# Side-chain replacements in a nanobody against a NamZ domain protein

The target was a peptidoglycan beta-N-acetylmuramidase NamZ C-terminal domain-containing protein from Acidobacteriota.

Target sequence: MSAWSRDLWYDQTDGPWVLPSPNMPTLDSATVFPGSVHLEGTQMSEGRGTTRPFELVGAPYIDAEDYGAALQALNLAGVYFRPCVFLPTFQKHAGKGCGGVQIHVTDRQTFKPAITGIAVVKTAFDMYRDEFRWKDPPYEYEYDRNPFDLIAGTDKVRDAIERGDSVDAIERAWEQPLEEFNRTRAEFLLY

Starting nanobody, numbered sequentially along the chain: EVQLLESGGGEVQPGGSLRLSCAASGFTFGTVFMSWYRQAPGKQREWVSTIFGKGKTNYAESVKGRFTISRDNAKNTLYLQMSSLRAEDTAVYYCAKVAGFFGRYSNIDNPENYWGQGTLVTVKP

All structures and binding effects here were computed rather than measured, and may be mistaken.

## 1. p.Phe52Ile + p.Lys54Arg

After p.Phe52Ile + p.Lys54Arg, the binder showed a large loss in predicted affinity relative to the starting design. In CDR2, Phe52 had rested against target Asp66 and Met127, while Lys54 lay along Asp63, Glu65 and Asp66, forming a salt bridge with Glu65. The candidate could not be placed reliably despite keeping the positive charge, and either replacement could have been responsible.

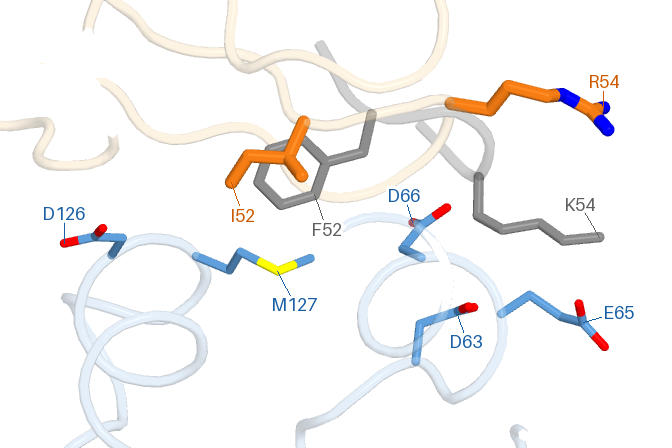
The p.Phe52Ile + p.Lys54Arg replacements, with old side chains gray, new ones orange, and target Asp63, Glu65, Asp66, Asp126 and Met127 blue. Only one of the repeated predictions is pictured each time, with dashes for its possible hydrogen bonds; the discussion ignores those that don't recur across predictions.

## 2. p.Phe102Lys

The p.Phe102Lys variant, modelled with the target, was seemingly a stronger binder. In CDR3, Phe102 had only grazed target Ala70 and Asp126, and lysine similarly brushed Lys122, Asp126 and Gly164. The binder's neighbouring Phe101, however, gained packing against Met127. Lysine may have suited a loosely engaged position beside an acidic surface better than a hydrophobic ring did. This candidate became the running best.

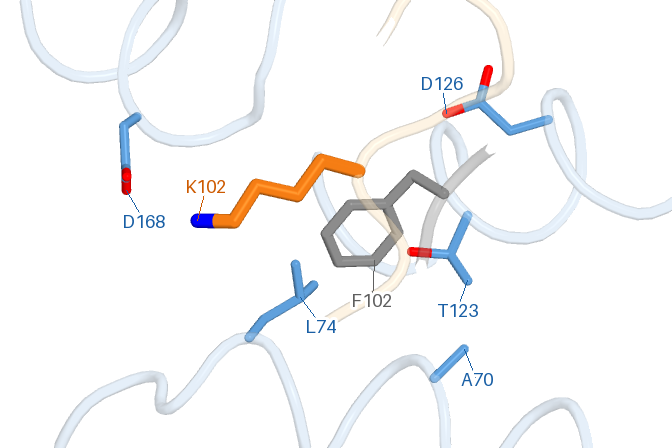
The p.Phe102Lys replacement with target Ala70, Leu74, Thr123, Asp126 and Asp168.

## 3. p.Phe101Asn

The predicted outcome of p.Phe101Asn was a greatly destabilized complex. The binder's Phe101 had lain against target Asp126 and Met127, and with asparagine no dependable arrangement emerged. In this pose, CDR3 probably relied on the ring's packing.

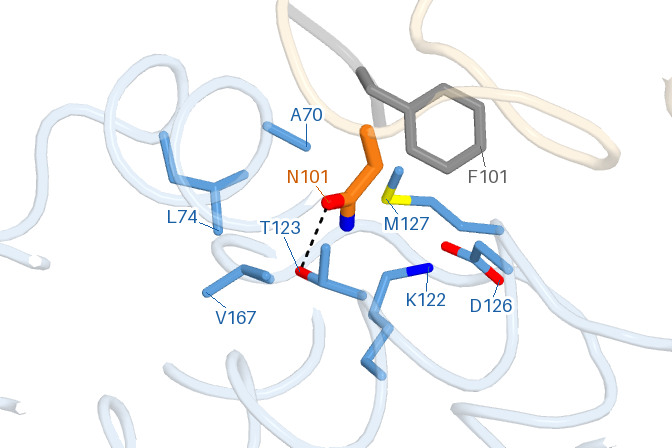
The p.Phe101Asn replacement amid target residues including Ala70, Asp126 and Met127.

## 4. p.Val32Ala + p.Gly103Arg

Swapped into the running best, p.Val32Ala + p.Gly103Arg boosted predicted binding. The binder's Gly103 had scarcely reached target Asp126. In a shifted pose, Arg103 lay against Leu74 and Leu76, formed salt bridges with Asp168 and Glu171, and hydrogen-bonded through its backbone to Ser166 and the main chain of Val167 and Asp168. Arginine suits such a site, offering an aliphatic stem to the leucines and a charged tip to the carboxylates.

The binder's Phe101 left Asp126 and Met127, and Phe33 lost Ala70. Position 32 made no persistent contact before or after, so arginine was the likelier contributor, though this pair did not separate them. Both replacements were carried forward.

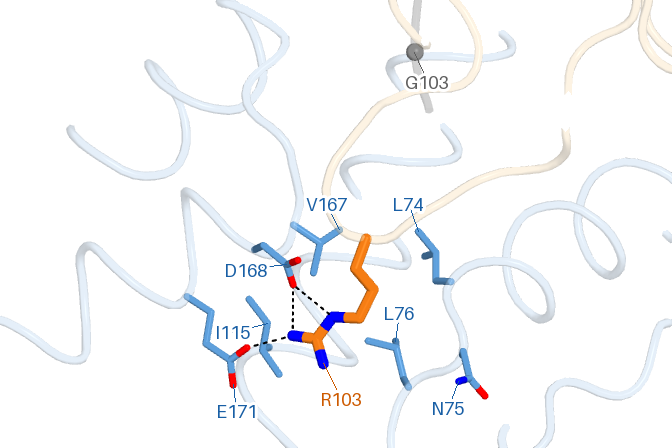
The p.Gly103Arg replacement near target Leu74, Leu76, Val167, Asp168 and Glu171, with the old binder superposed on the new pose.

## 5. p.Lys56Trp

After p.Lys56Trp, computed affinity fell far below that of the running best. Lys56 in CDR2 had leaned on target Tyr128 and paired with Glu131. Tryptophan removed the charge and added bulk, either of which might explain why the candidate found no convincing placement.

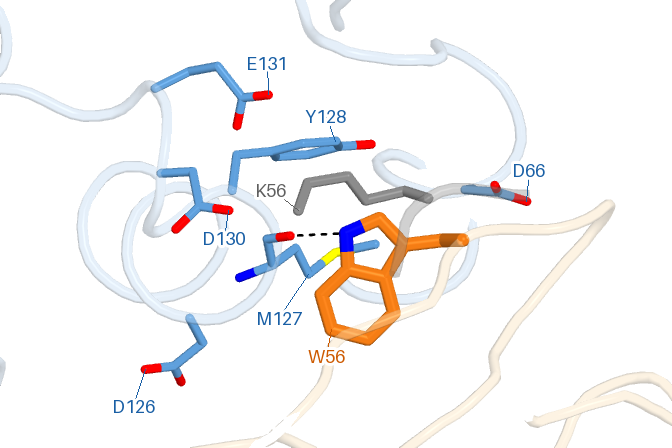
The p.Lys56Trp replacement with target residues including Tyr128, Asp130 and Glu131.

## 6. p.Phe101Tyr

Modelled in the complex, the p.Phe101Tyr variant appeared to be a weaker binder. Its Phe101 had been sitting against target Ala70 and Ala73, whereas tyrosine lay on Asp126 and Met127 in a shifted pose. The binder's Phe33 regained Ala70, but Arg103 lost both leucines and its backbone bond to Val167, pairing with Asp126 close to the like-charged Arg129. Displacing Arg103 plausibly cost more than the new contacts returned.

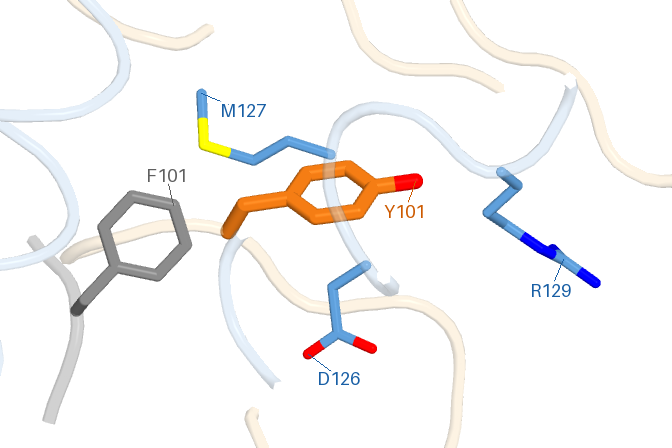
The p.Phe101Tyr replacement with target Asp126, Met127 and Arg129, the old binder overlaid on the new pose.

## 7. p.Gly53Tyr + p.Arg104His

The computed outcome of p.Gly53Tyr + p.Arg104His was severe destabilization. Both binder residues had made hydrogen bonds through their backbones, Gly53 to target Asp66 and Arg104 to Ser166. Tyrosine may have crowded a close approach that glycine allowed, but there was no trustworthy model to show this, and histidine could also have contributed.

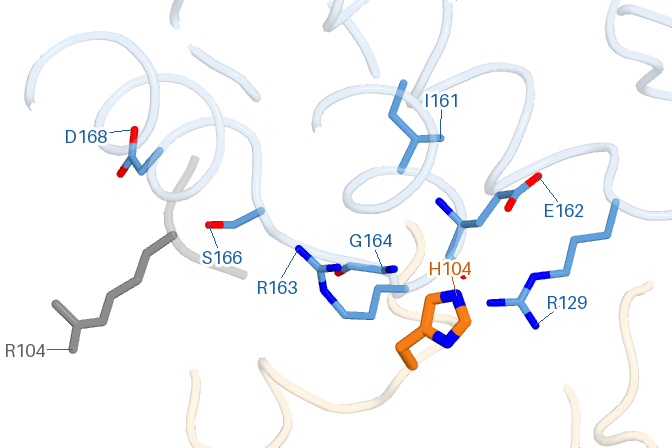
The p.Arg104His replacement near target Gly164, Ser166 and Asp168, with the variant superposed on the earlier pose.

## 8. p.Lys56Arg + p.Arg103Ala

Introduced into the running best, p.Lys56Arg + p.Arg103Ala impaired predicted binding. The binder's Arg56 kept the contacts with target Tyr128 and Glu131 and added a hydrogen bond to the Met127 backbone. Ala103, however, held none of arginine's contacts. The pose shifted, moving the binder's Phe33 off Met127 and its Arg104 near target Arg129. The contacts pointed to position 103 as the likelier cause.

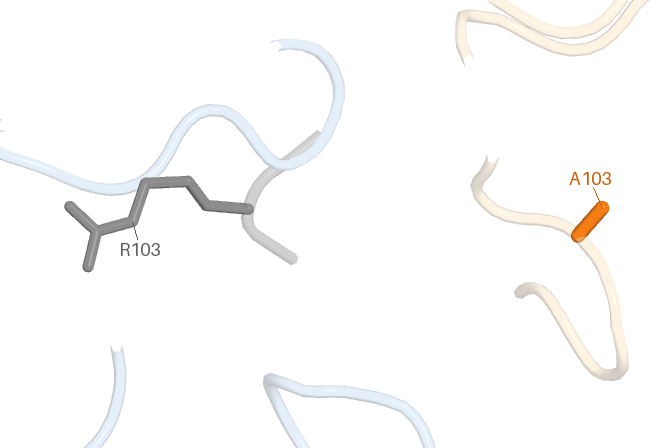
The p.Arg103Ala replacement, with the old binder overlaid on the new pose and no target residue near enough to draw.

## 9. p.Asn58Arg + p.Phe101Asn

After p.Asn58Arg + p.Phe101Asn, the binder showed a steep loss in predicted affinity. Its Asn58 had hydrogen-bonded to the backbone of target Asp126 and Met127 and rested against Arg129, while Phe101 covered Ala70 and Ala73. No reliable complex emerged. Arginine might fit poorly where a short amide met the backbone, especially beside Arg129, although it was not tested alone.

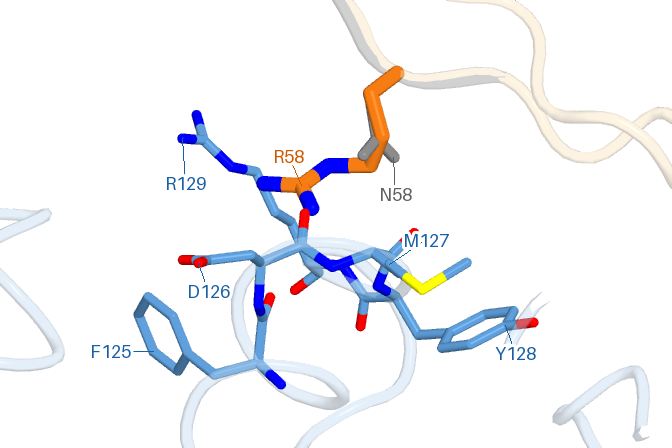
The p.Asn58Arg replacement beside target Phe125 through Arg129, with the variant placed on the earlier pose.

## 10. p.Lys56Arg + p.Phe101Gly

The p.Lys56Arg + p.Phe101Gly variant seemed, as modelled, to bind more weakly. Its Arg56 again preserved lysine's contacts and reached the target's Met127 backbone. Gly101 exchanged ring packing on Ala70 and Ala73 for a main-chain hydrogen bond with Ala73. The binder's Phe33 gained Ala70, while Arg103 lost its backbone bond to Val167. Glycine may have loosened CDR3, but the two effects could not be separated.

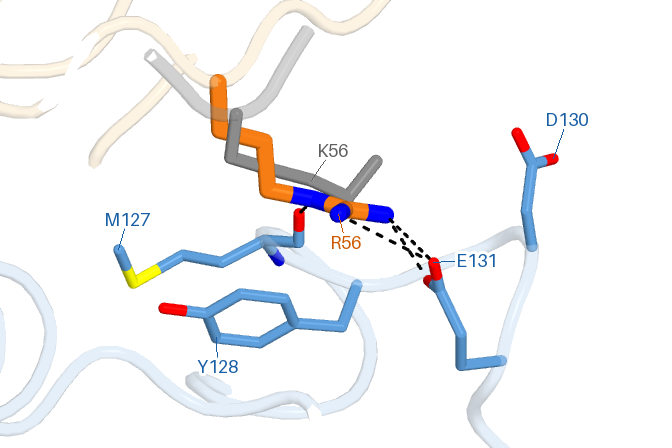
The p.Lys56Arg replacement with target Met127, Tyr128, Asp130 and Glu131.

## 11. p.Phe101Asn

The predicted outcome of p.Phe101Asn on this running best was a more stable complex. Asparagine gave up the ring's packing and only skimmed target Ala73 and Asn75, but the binder's Phe33 gained contact with Ala70, and Arg103 settled against Asp168.

The same replacement had been very costly in candidate 3. Presumably, once Arg103 anchored the shifted pose, the ring became dispensable and a smaller residue let other side chains seat better. This also cast suspicion on Arg58 in candidate 9. Asn101 was carried forward.

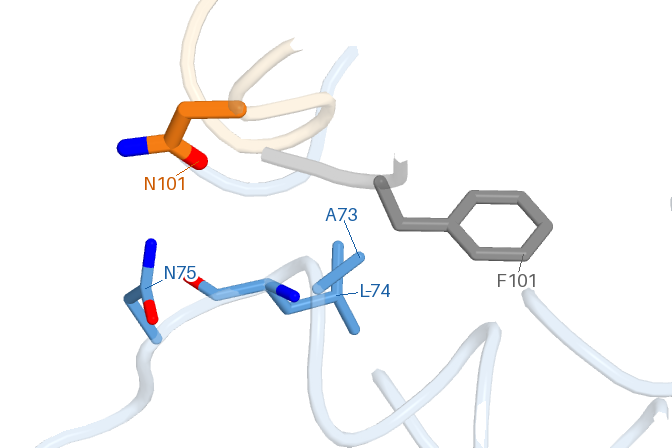
The p.Phe101Asn replacement with target Ala73, Leu74 and Asn75, the old binder superposed on the new pose.

## 12. p.Phe52Tyr

Swapped into the running best, p.Phe52Tyr weakened computed binding. Either ring lay against target Met127, but with tyrosine the pose moved. The binder's Phe33 lost Met127, and Arg103 lost its packing and backbone bond with Asp168. Accommodating one hydroxyl apparently disturbed contacts in the other two loops.

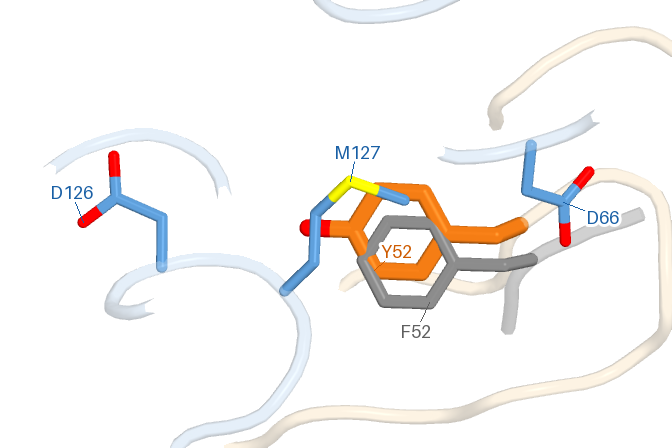
The p.Phe52Tyr replacement with target Asp66, Asp126 and Met127.

## 13. p.Phe33Ile

After p.Phe33Ile, predicted affinity dropped sharply. Phe33 in CDR1 had spanned target Asp66, Ala70 and Met127, bridging two helices, and the isoleucine candidate had no well-defined placement. Hydrophobicity alone seemed insufficient, perhaps because a shorter, branched side chain could not cover the same surface.

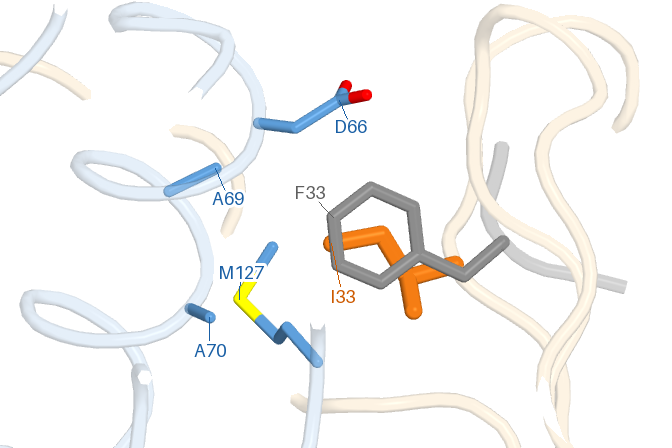
The p.Phe33Ile replacement with target Asp66, Ala69, Ala70 and Met127.

## 14. p.Tyr105Leu

The p.Tyr105Leu variant, modelled with the target, was seemingly a weaker binder. Tyrosine and leucine at this CDR3 position both made only glancing contact with target Ser166, so the contacts did not explain the loss.

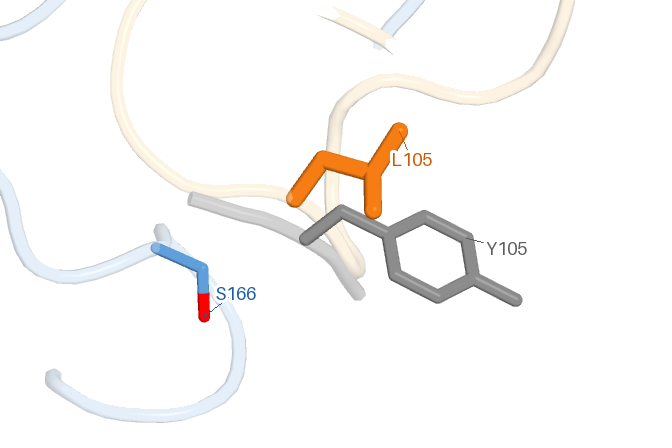
The p.Tyr105Leu replacement beside target Ser166.

## 15. p.Arg103Gly

The computed outcome of p.Arg103Gly was a less stable complex. The binder's Arg103 had engaged target Leu74, Leu76 and Val167 and formed salt bridges with Asp168 and Glu171, whereas glycine merely brushed Leu74. This reversion left Ala32 in place, isolating a contribution from the arginine itself.

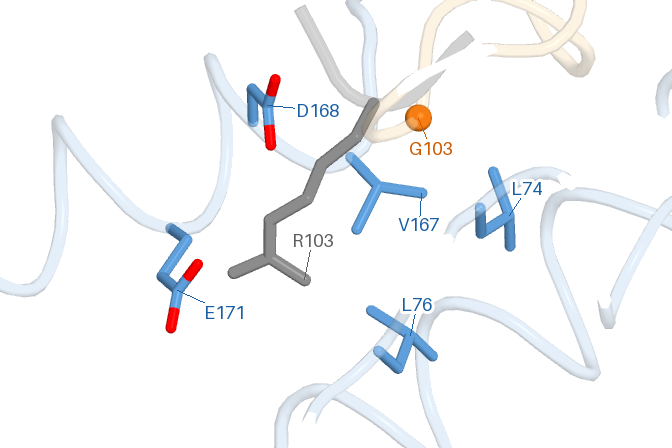
The p.Arg103Gly replacement with target Leu74, Leu76, Val167, Asp168 and Glu171.

## 16. p.Phe33Glu + p.Asn58Ser

Placed in the running best, p.Phe33Glu + p.Asn58Ser severely impaired predicted binding. The candidate could not be positioned with any certainty. Glutamate would put a negative charge where the binder's ring had met target Asp66, and serine might fall short of the Asp126 and Met127 backbone that Asn58 had reached. Either could have contributed.

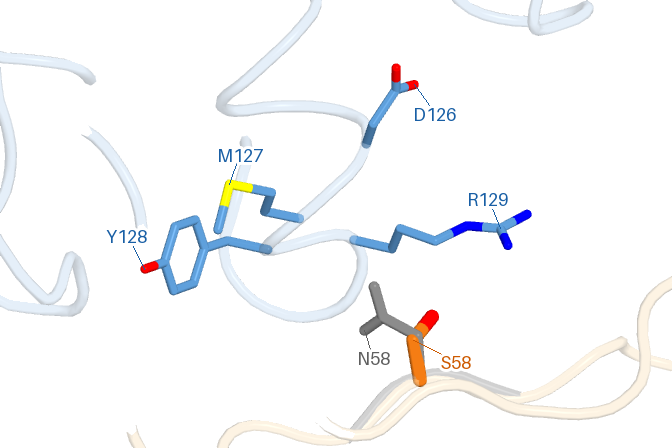
The p.Asn58Ser replacement beside target Asp126 through Arg129, with the variant overlaid on the earlier pose.

## 17. p.Arg104Lys + p.Ser106Thr

After p.Arg104Lys + p.Ser106Thr, the binder showed a large loss in expected affinity. Its Arg104 had only lightly touched target Ser166 and Asp168, as Ser106 had Gly164 and Ser166. Both replacements were conservative, yet no credible pose remained, a result these sparse contacts did not account for.

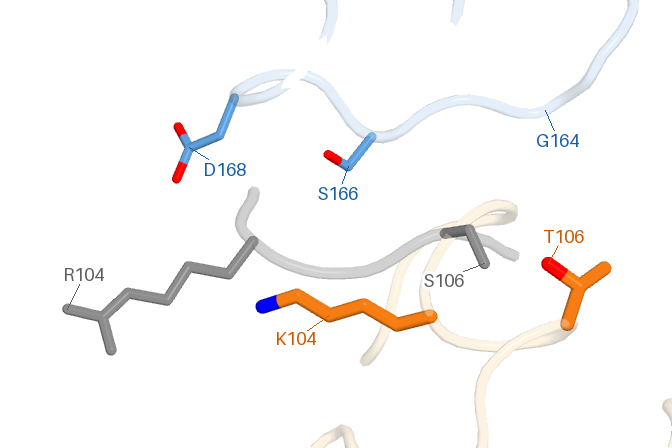
The p.Arg104Lys + p.Ser106Thr replacements with target Gly164, Ser166 and Asp168, the variant superposed on the earlier pose.

## 18. p.Lys54Ser

Modelled in the complex, the p.Lys54Ser variant appeared to be a far weaker binder. Its Lys54 had stretched along target Asp63, Glu65 and Asp66, with a salt bridge to Glu65 and a backbone hydrogen bond to Asp66. With serine the placement became uncertain, probably because this acidic patch called for lysine's reach and charge.

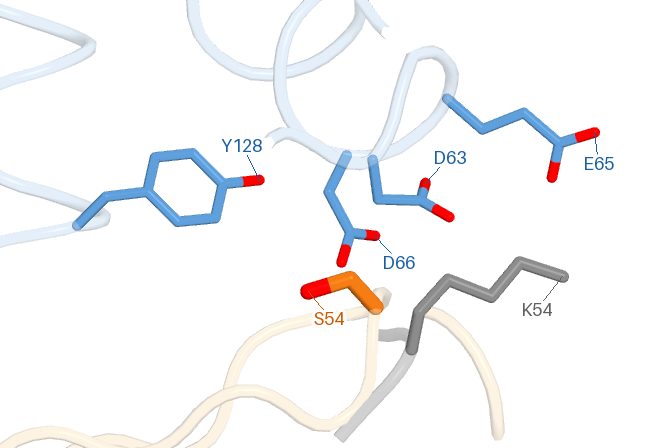
The p.Lys54Ser replacement with target Asp63, Glu65, Asp66 and Tyr128, the variant placed on the earlier pose.

## What the target wants from a binder

The best design overall was candidate 11, carrying p.Val32Ala + p.Phe101Asn + p.Phe102Lys + p.Gly103Arg. Its predicted binding was far better than that of the start, with moderate confidence in the modelled interface.

Final sequence: EVQLLESGGGEVQPGGSLRLSCAASGFTFGTAFMSWYRQAPGKQREWVSTIFGKGKTNYAESVKGRFTISRDNAKNTLYLQMSSLRAEDTAVYYCAKVAGNKRRYSNIDNPENYWGQGTLVTVKP

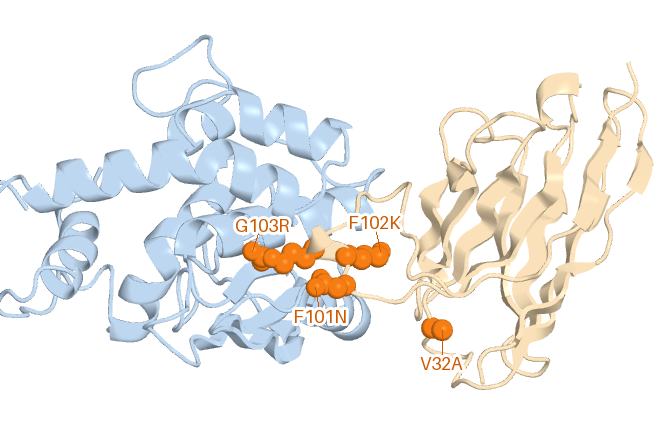
The final complex, with the target pale blue, the binder pale orange, and side chains that differ from the start as orange spheres.

The predictions favored an aromatic centre flanked by positive charges. At the centre, the binder's Phe33 and Phe52 shared target Met127. Around them, Lys54 paired with target Glu65, Lys56 with Asp130 and Glu131, and Arg103 with Asp168 and Glu171 while also covering Leu74 and Leu76. The binder's Gly53 and Asn58 supplied hydrogen bonds involving backbone atoms, though neither was replaced alone. Its Trp47, Lys64 and Asn107 contacted target Arg129, Asp130 and Asp126 respectively, and were never varied.

In CDR3, the predictions preferred lysine to phenylalanine at 102, and asparagine at 101 only in the background containing Ala32 and Arg103. They disfavored isoleucine at 33, tyrosine at 52 or 101, leucine at 105, and the uncharged replacements tried at 54, 56 and 103. Even conservative changes at the lightly engaged positions 104 and 106 were costly together, so sparse contact was no assurance that a position was free to change.